User: My target is an arsenical resistance operon repressor from Actinomycetes, and my binder is an antibody Fv. How does the starting design sit on it?

Target: MSEDVTIATRQRRTKAPGDADCGTDPLCCVPLGDAGFTEADAERVANVLKAMGDPARVRVLALIRGALSGEVCVGELVEPLGLSQPTVSHHLRVMTEAGLLRRERRGSWAWYSINADRLAEIRTLLA

Starting design: VH: QVQLQQSGPRLVRPSQTLSLTCAISGDSVTNEKGLWSWIRQSPSRGLEWLGRTYVSDKQYNDYAVSVKSRITVNPDTSRNQFTLQLNSVTPEDTALYYCAREEFYDPWSDFTYIAYWGQGTLVTVSS VL: QSALTQPASVSGSPGQSITISCTGTSSLVGGMDYVNWYQQHPDKAPKVLLYETSKRPSGVSSRFSGSKSGNTASLTISGLQAEDQADYHCSSDASEGTSVFGGGTKLTVL

Model: Mostly through CDR-H3 of the heavy chain (HC), with each chain numbered sequentially. HC Trp108 lies against target Arg93, Thr96 and Glu97 on a helix and Arg103 on a strand. HC Asp110 forms a salt bridge with target Arg105, while HC Phe104 and Phe111 rest against Arg105 and Gln85 respectively. CDR-H2 meets the target around Gly107, and the light chain (LC) touches target Pro86 and Trp109.

All structures and binding outcomes here are computed predictions, not assay measurements. Each step is compared with the incumbent, the best design so far.

User: What does HC Pro107Glu do?

Model: It is predicted to be neutral, so the starting design stays. Proline and glutamate at this CDR-H3 position make the same backbone hydrogen bonds to target Arg103 and Arg105, which suggests the side chain matters little.

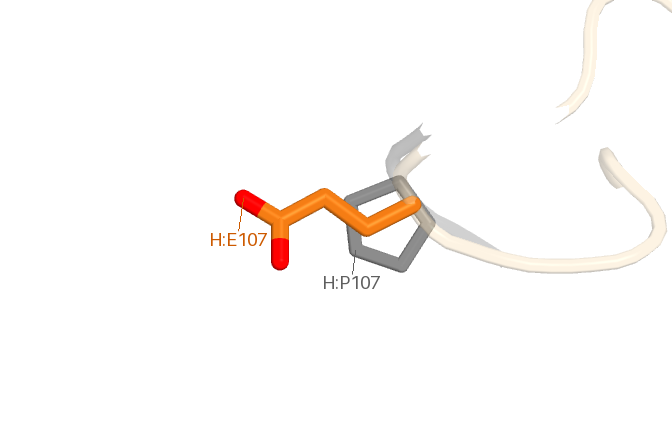
HC Pro107Glu, with the old side chain gray and the new one orange; target residues, blue in close-ups, are too distant to appear here. Here and below, any dashes link polar atoms that lie close in one sampled model; a bond that most other predictions lack is treated as absent in the text.

User: And HC Phe104Asp + Phe111His?

Model: That variant is predicted to bind far worse. In the incumbent, HC Phe104 lies against target Arg105 and Ser108, and HC Phe111 against Gln85. With polar replacements, the binder cannot be placed reliably. Lost hydrophobic packing is a plausible cause, though the two effects cannot be separated.

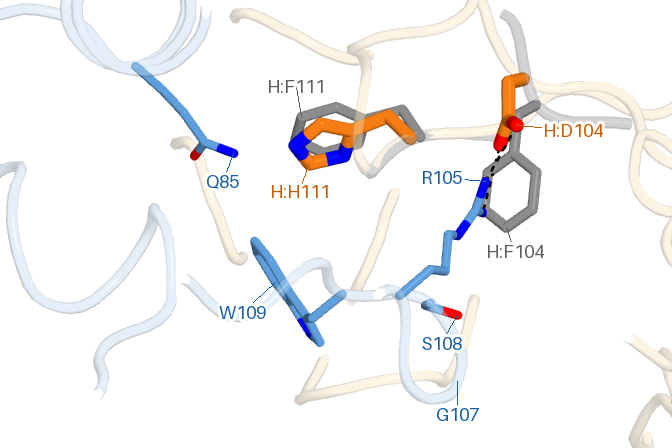
HC Phe104Asp + Phe111His beside target Gln85, Arg105 and Ser108.

User: How about HC Lys33Asp + Trp108Asp + Phe111Tyr + LC Gly30Ser?

Model: Predicted binding is worse, and the pose is uncertain. HC Lys33 has no stable contact to lose, and LC Gly30 only grazes target Gln85. Suspicion falls more on HC Trp108Asp, which trades a broad ring for a small acid near target Glu97, although the added hydroxyl at HC 111 could also matter.

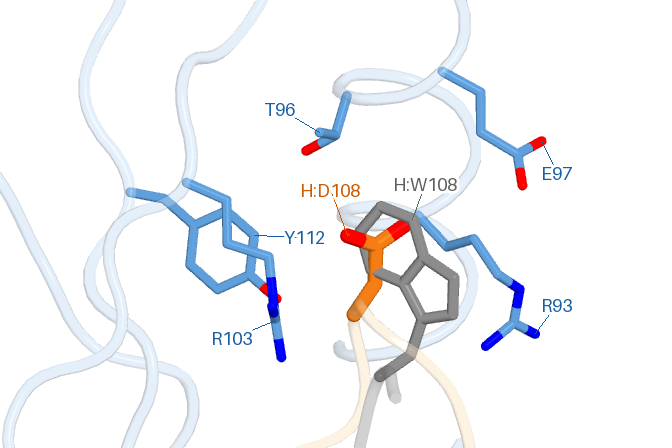
HC Trp108Asp with target Arg93, Thr96, Glu97 and Arg103.

User: What happens with HC Tyr54Gln + Asp106Arg + Ser109Glu + Asp110Ser?

Model: This step is predicted to be strongly deleterious. All four original residues meet target Arg105: HC Tyr54 packs against it, Asp106 brushes it, Ser109 makes a backbone hydrogen bond and Asp110 supplies the salt bridge. No dependable pose emerges, perhaps because that charge pair is removed while another arginine arrives nearby.

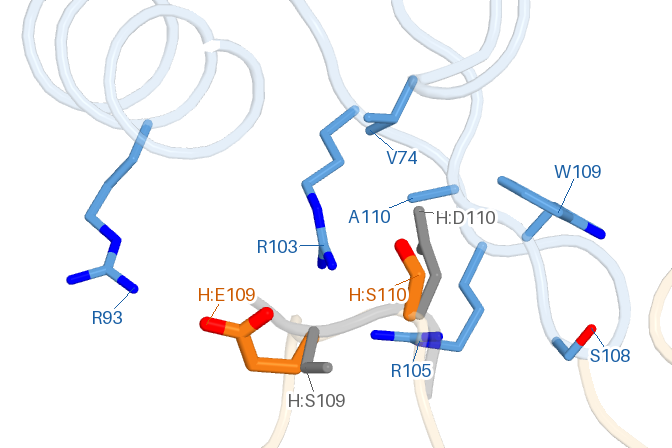
HC Ser109Glu + Asp110Ser, overlaid on the incumbent's pose, near target Arg105, Trp109 and Ala110.

User: What about HC Pro107Asp?

Model: Predicted binding is essentially unchanged, and the mutation is not adopted. Like glutamate, aspartate preserves the backbone hydrogen bonds to target Arg103 and Arg105 without forming a salt bridge to either.

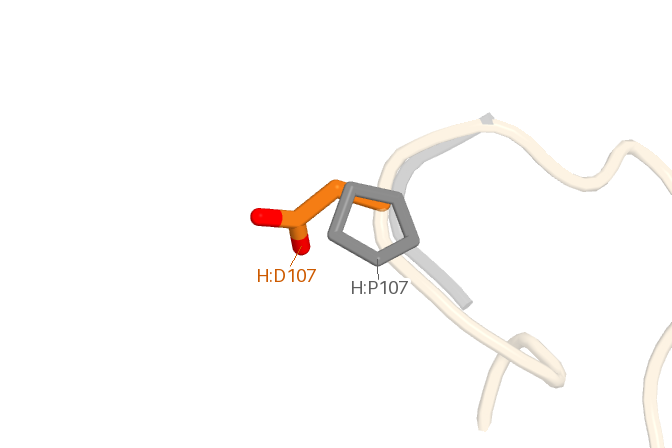
HC Pro107Asp, with no target residue near enough to draw.

User: And HC Asp106Leu + Ser109Phe?

Model: The pair is predicted to be neutral, so the incumbent holds. The pose differs, however. Both positions exchange their contact with target Arg105 for backbone hydrogen bonds to Gln85, and the new phenylalanine lies against target Ser108 and Trp109. New contacts in a shifted pose need not add up to an advantage.

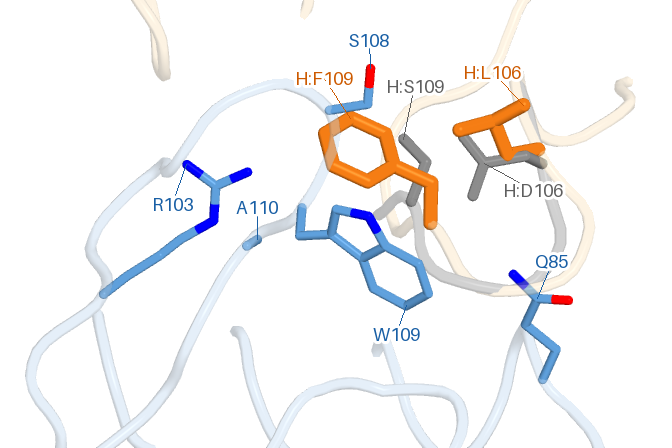
HC Asp106Leu + Ser109Phe, with the old binder overlaid on the new pose, near target Gln85, Ser108 and Trp109.

User: How does HC Phe104His + Asp110Thr + Phe111Tyr + LC Gly97Ser fare?

Model: It is predicted to bind much worse, with no trustworthy placement. Threonine cannot reproduce the salt bridge from HC Asp110 to target Arg105, which may explain much of the loss. But both phenylalanine contacts are also altered, as is LC Gly97 beside target Ser108 and Trp109.

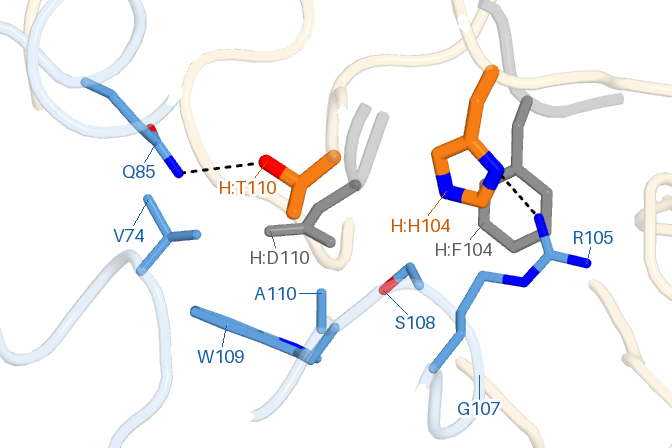
HC Phe104His + Asp110Thr among target Arg105, Ser108, Trp109 and Ala110.

User: What of HC Trp108Glu + Phe111Tyr?

Model: These mutations are predicted to be deleterious, and they leave the pose unresolved. Glutamate probably cannot cover the target's helix and strand as tryptophan does, and target Glu97 may repel it. The tyrosine, replacing a ring that rests on target Gln85, may share the responsibility.

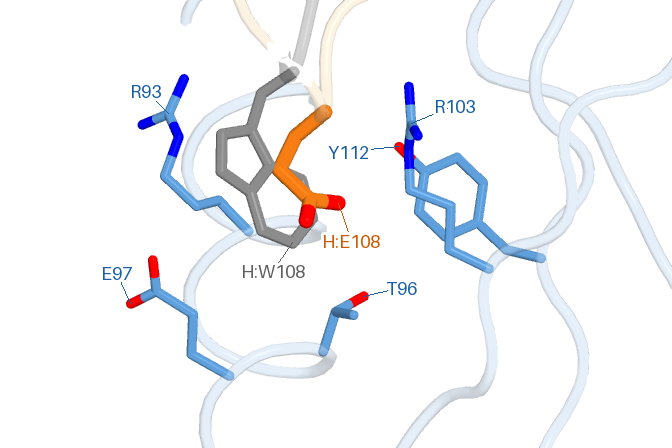
HC Trp108Glu facing target Arg93, Thr96, Glu97 and Arg103.

User: And HC Tyr54Trp + Phe104Gln + Trp108Asp + LC Asp33Ile?

Model: The variant is predicted to bind worse. It removes the rings at HC 104 and 108, enlarges the one beside target Arg105 and Gly107, and changes an LC residue that skims Pro86. Lost aromatic packing is a reasonable guess, but the new contacts are too uncertain to read.

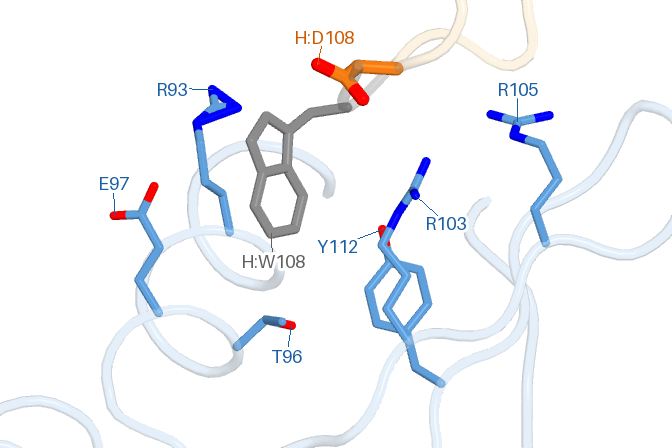
HC Trp108Asp near target Arg93, Glu97, Arg103 and Arg105.

User: What does HC Asp110Tyr do alone?

Model: It is predicted to be highly deleterious. Besides pairing with target Arg105, the aspartate lies against Trp109 and hydrogen-bonds to the backbone of Ala110. With bulky, uncharged tyrosine, the binder finds no convincing pose. The site appears to want a compact acid, consistent with the losses in the serine and threonine variants.

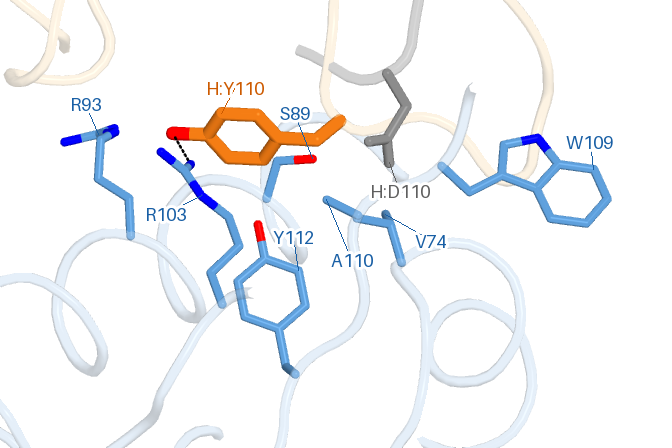
HC Asp110Tyr surrounded by target Val74, Arg103, Trp109 and Ala110.

User: How about LC Asp33Tyr + Gly97Tyr?

Model: The predicted effect is neutral, leaving the starting design as incumbent. Glancing contacts become fuller ones: LC Tyr33 in CDR-L1 meets target Gln85 and Pro86, and LC Tyr97 in CDR-L3 meets Trp109. The extra packing brings no evident advantage.

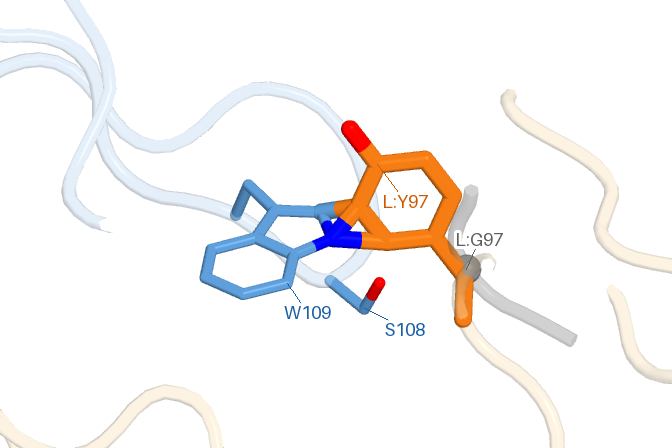
LC Gly97Tyr next to target Ser108 and Trp109.

User: And HC Gly34Val?

Model: This variant is predicted to bind far better and becomes the incumbent. Neither glycine nor valine at this CDR-H1 position makes a lasting target contact. Neighboring HC Leu35 gains packing against target Gly107, HC Tyr60 loses it, and LC Tyr34 loses its packing on target Pro86. These shifts hardly explain so large a gain. Valine, less flexible than glycine, might steady the loop.

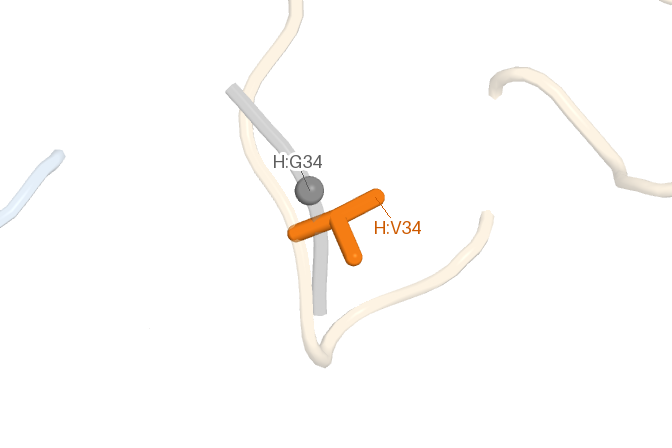
HC Gly34Val, with no target residue within drawing range.

User: What happens with HC Phe104Ser + Phe111Ile?

Model: Binding is predicted to be far worse. The rings that meet target Arg105, Ser108 and Gln85 are gone, and the pose becomes unreliable. This echoes the earlier replacement of both phenylalanines and suggests that at least one is important.

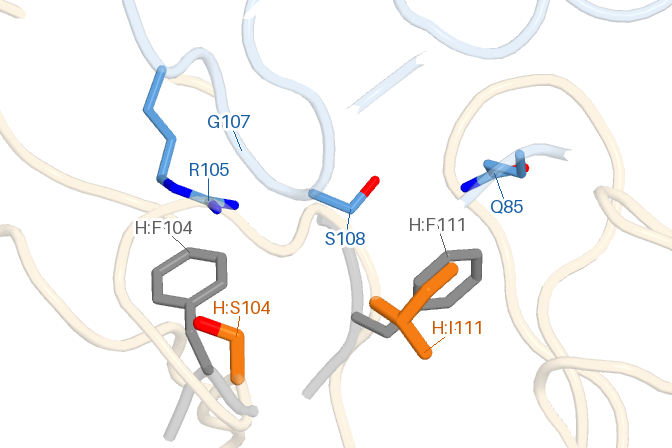
HC Phe104Ser + Phe111Ile with target Gln85, Arg105, Gly107 and Ser108.

User: What about HC Phe111Met + Thr112Leu?

Model: The pair is predicted to be beneficial and is carried forward. Methionine only brushes target Gln85, where phenylalanine packs, while leucine adds a faint touch on Ser108. HC Tyr60 and LC Tyr34 recover their lost packing. Meanwhile, hydrogen bonds from HC Arg52 to target Ser108 and HC Pro107 to target Arg105 disappear, as does LC Val29's packing on target Trp109. This mixed exchange does not clearly account for the gain.

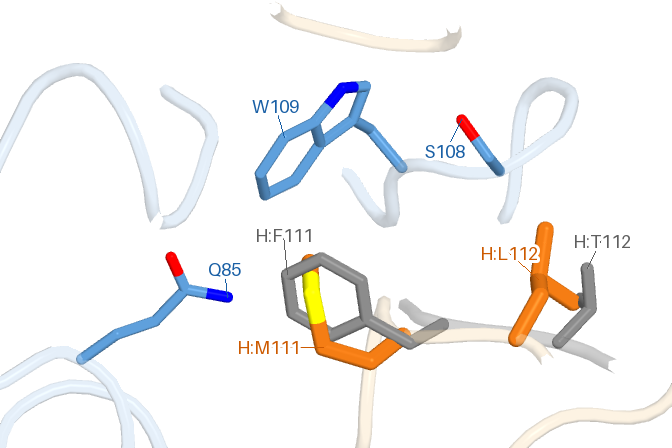
HC Phe111Met + Thr112Leu beside target Gln85, Ser108 and Trp109.

User: And HC Met111Ile?

Model: It is predicted to bind worse, so methionine stays. Either residue just grazes target Gln85. HC Leu112 now settles against target Ser108, but HC Tyr60 and LC Tyr34 again lose their packing on target Gly107 and Pro86. Isoleucine's branching near the backbone may shift the loop.

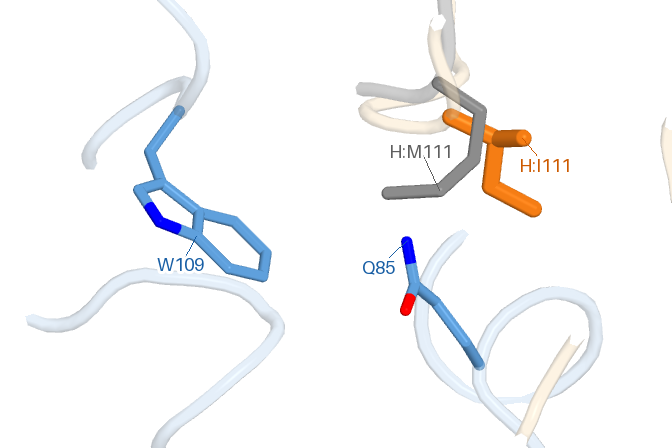
HC Met111Ile near target Gln85 and Trp109.

User: How does HC Pro107Asp + Met111Phe + LC Gly30Arg + Gly31Tyr fare?

Model: It is predicted to bind better and takes over as incumbent. The restored HC Phe111 lies against target Gln85 and Pro86, and LC Tyr31 reaches target Val78, a hydrophobic contact that glycine lacks. HC Asp107 keeps the backbone bond to target Arg103, while LC 30 still has no stable partner. Elsewhere, LC Asp33 packs against target Pro86, and HC Asp57 no longer sits close to the like-charged target Glu104. The added rings plausibly help, but no mutation is isolated.

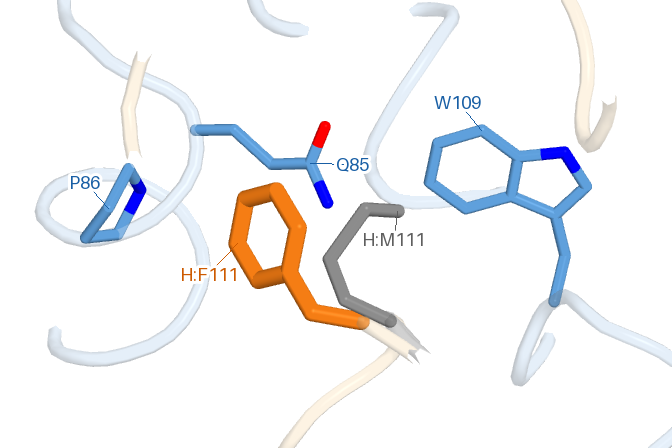
HC Met111Phe with target Gln85, Pro86 and Trp109.

User: What does HC Trp108Asp do alone?

Model: It is predicted to be strongly deleterious, and the incumbent stands. Tryptophan spans target Arg93, Thr96, Glu97 and Arg103, whereas aspartate packs only against Arg93 and puts its negative charge near Glu97. Lost surface and repulsion probably combine, which fits the earlier variants with an acid here.

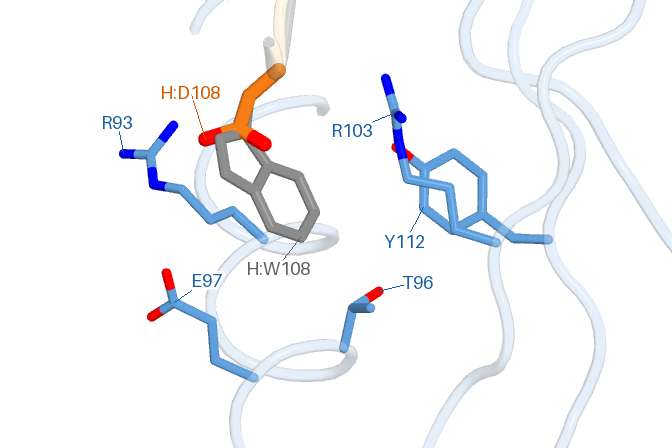
HC Trp108Asp opposite target Arg93, Thr96, Glu97 and Arg103.

User: Which design is best overall?

Model: The one carrying HC Gly34Val + Pro107Asp + Thr112Leu + LC Gly30Arg + Gly31Tyr. It is predicted to bind far better than the start, with a confidently modelled interface.

Final design: VH: QVQLQQSGPRLVRPSQTLSLTCAISGDSVTNEKVLWSWIRQSPSRGLEWLGRTYVSDKQYNDYAVSVKSRITVNPDTSRNQFTLQLNSVTPEDTALYYCAREEFYDDWSDFLYIAYWGQGTLVTVSS VL: QSALTQPASVSGSPGQSITISCTGTSSLVRYMDYVNWYQQHPDKAPKVLLYETSKRPSGVSSRFSGSKSGNTASLTISGLQAEDQADYHCSSDASEGTSVFGGGTKLTVL

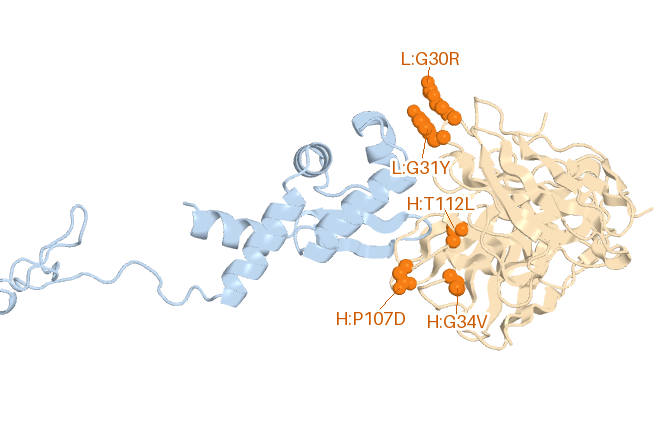
The final complex, with the target pale blue, the binder pale orange and side chains that differ from the start as orange spheres.

User: So what does this target want from a binder?

Model: The predictions favor a CDR-H3 with a compact acid at HC 110, paired with target Arg105, and a broad aromatic at HC 108, spanning helix and strand. Single mutations support both. They also favor keeping HC Phe104 against target Arg105 and Ser108, though that evidence comes only from combinations. Near target Gln85, HC 111 accommodates phenylalanine or methionine, with isoleucine less suitable than methionine. HC 107 bonds through its backbone and accepts proline or either acid.

Outside that loop, the predictions strongly favor valine over glycine at HC 34, despite its lack of direct contact. HC Leu112 and LC Tyr31 belong to favorable combinations, but extra LC aromatics are not automatically useful. The changes to avoid are an acid at HC 108, loss of the aspartate at HC 110, and replacement of both phenylalanines at HC 104 and 111 together.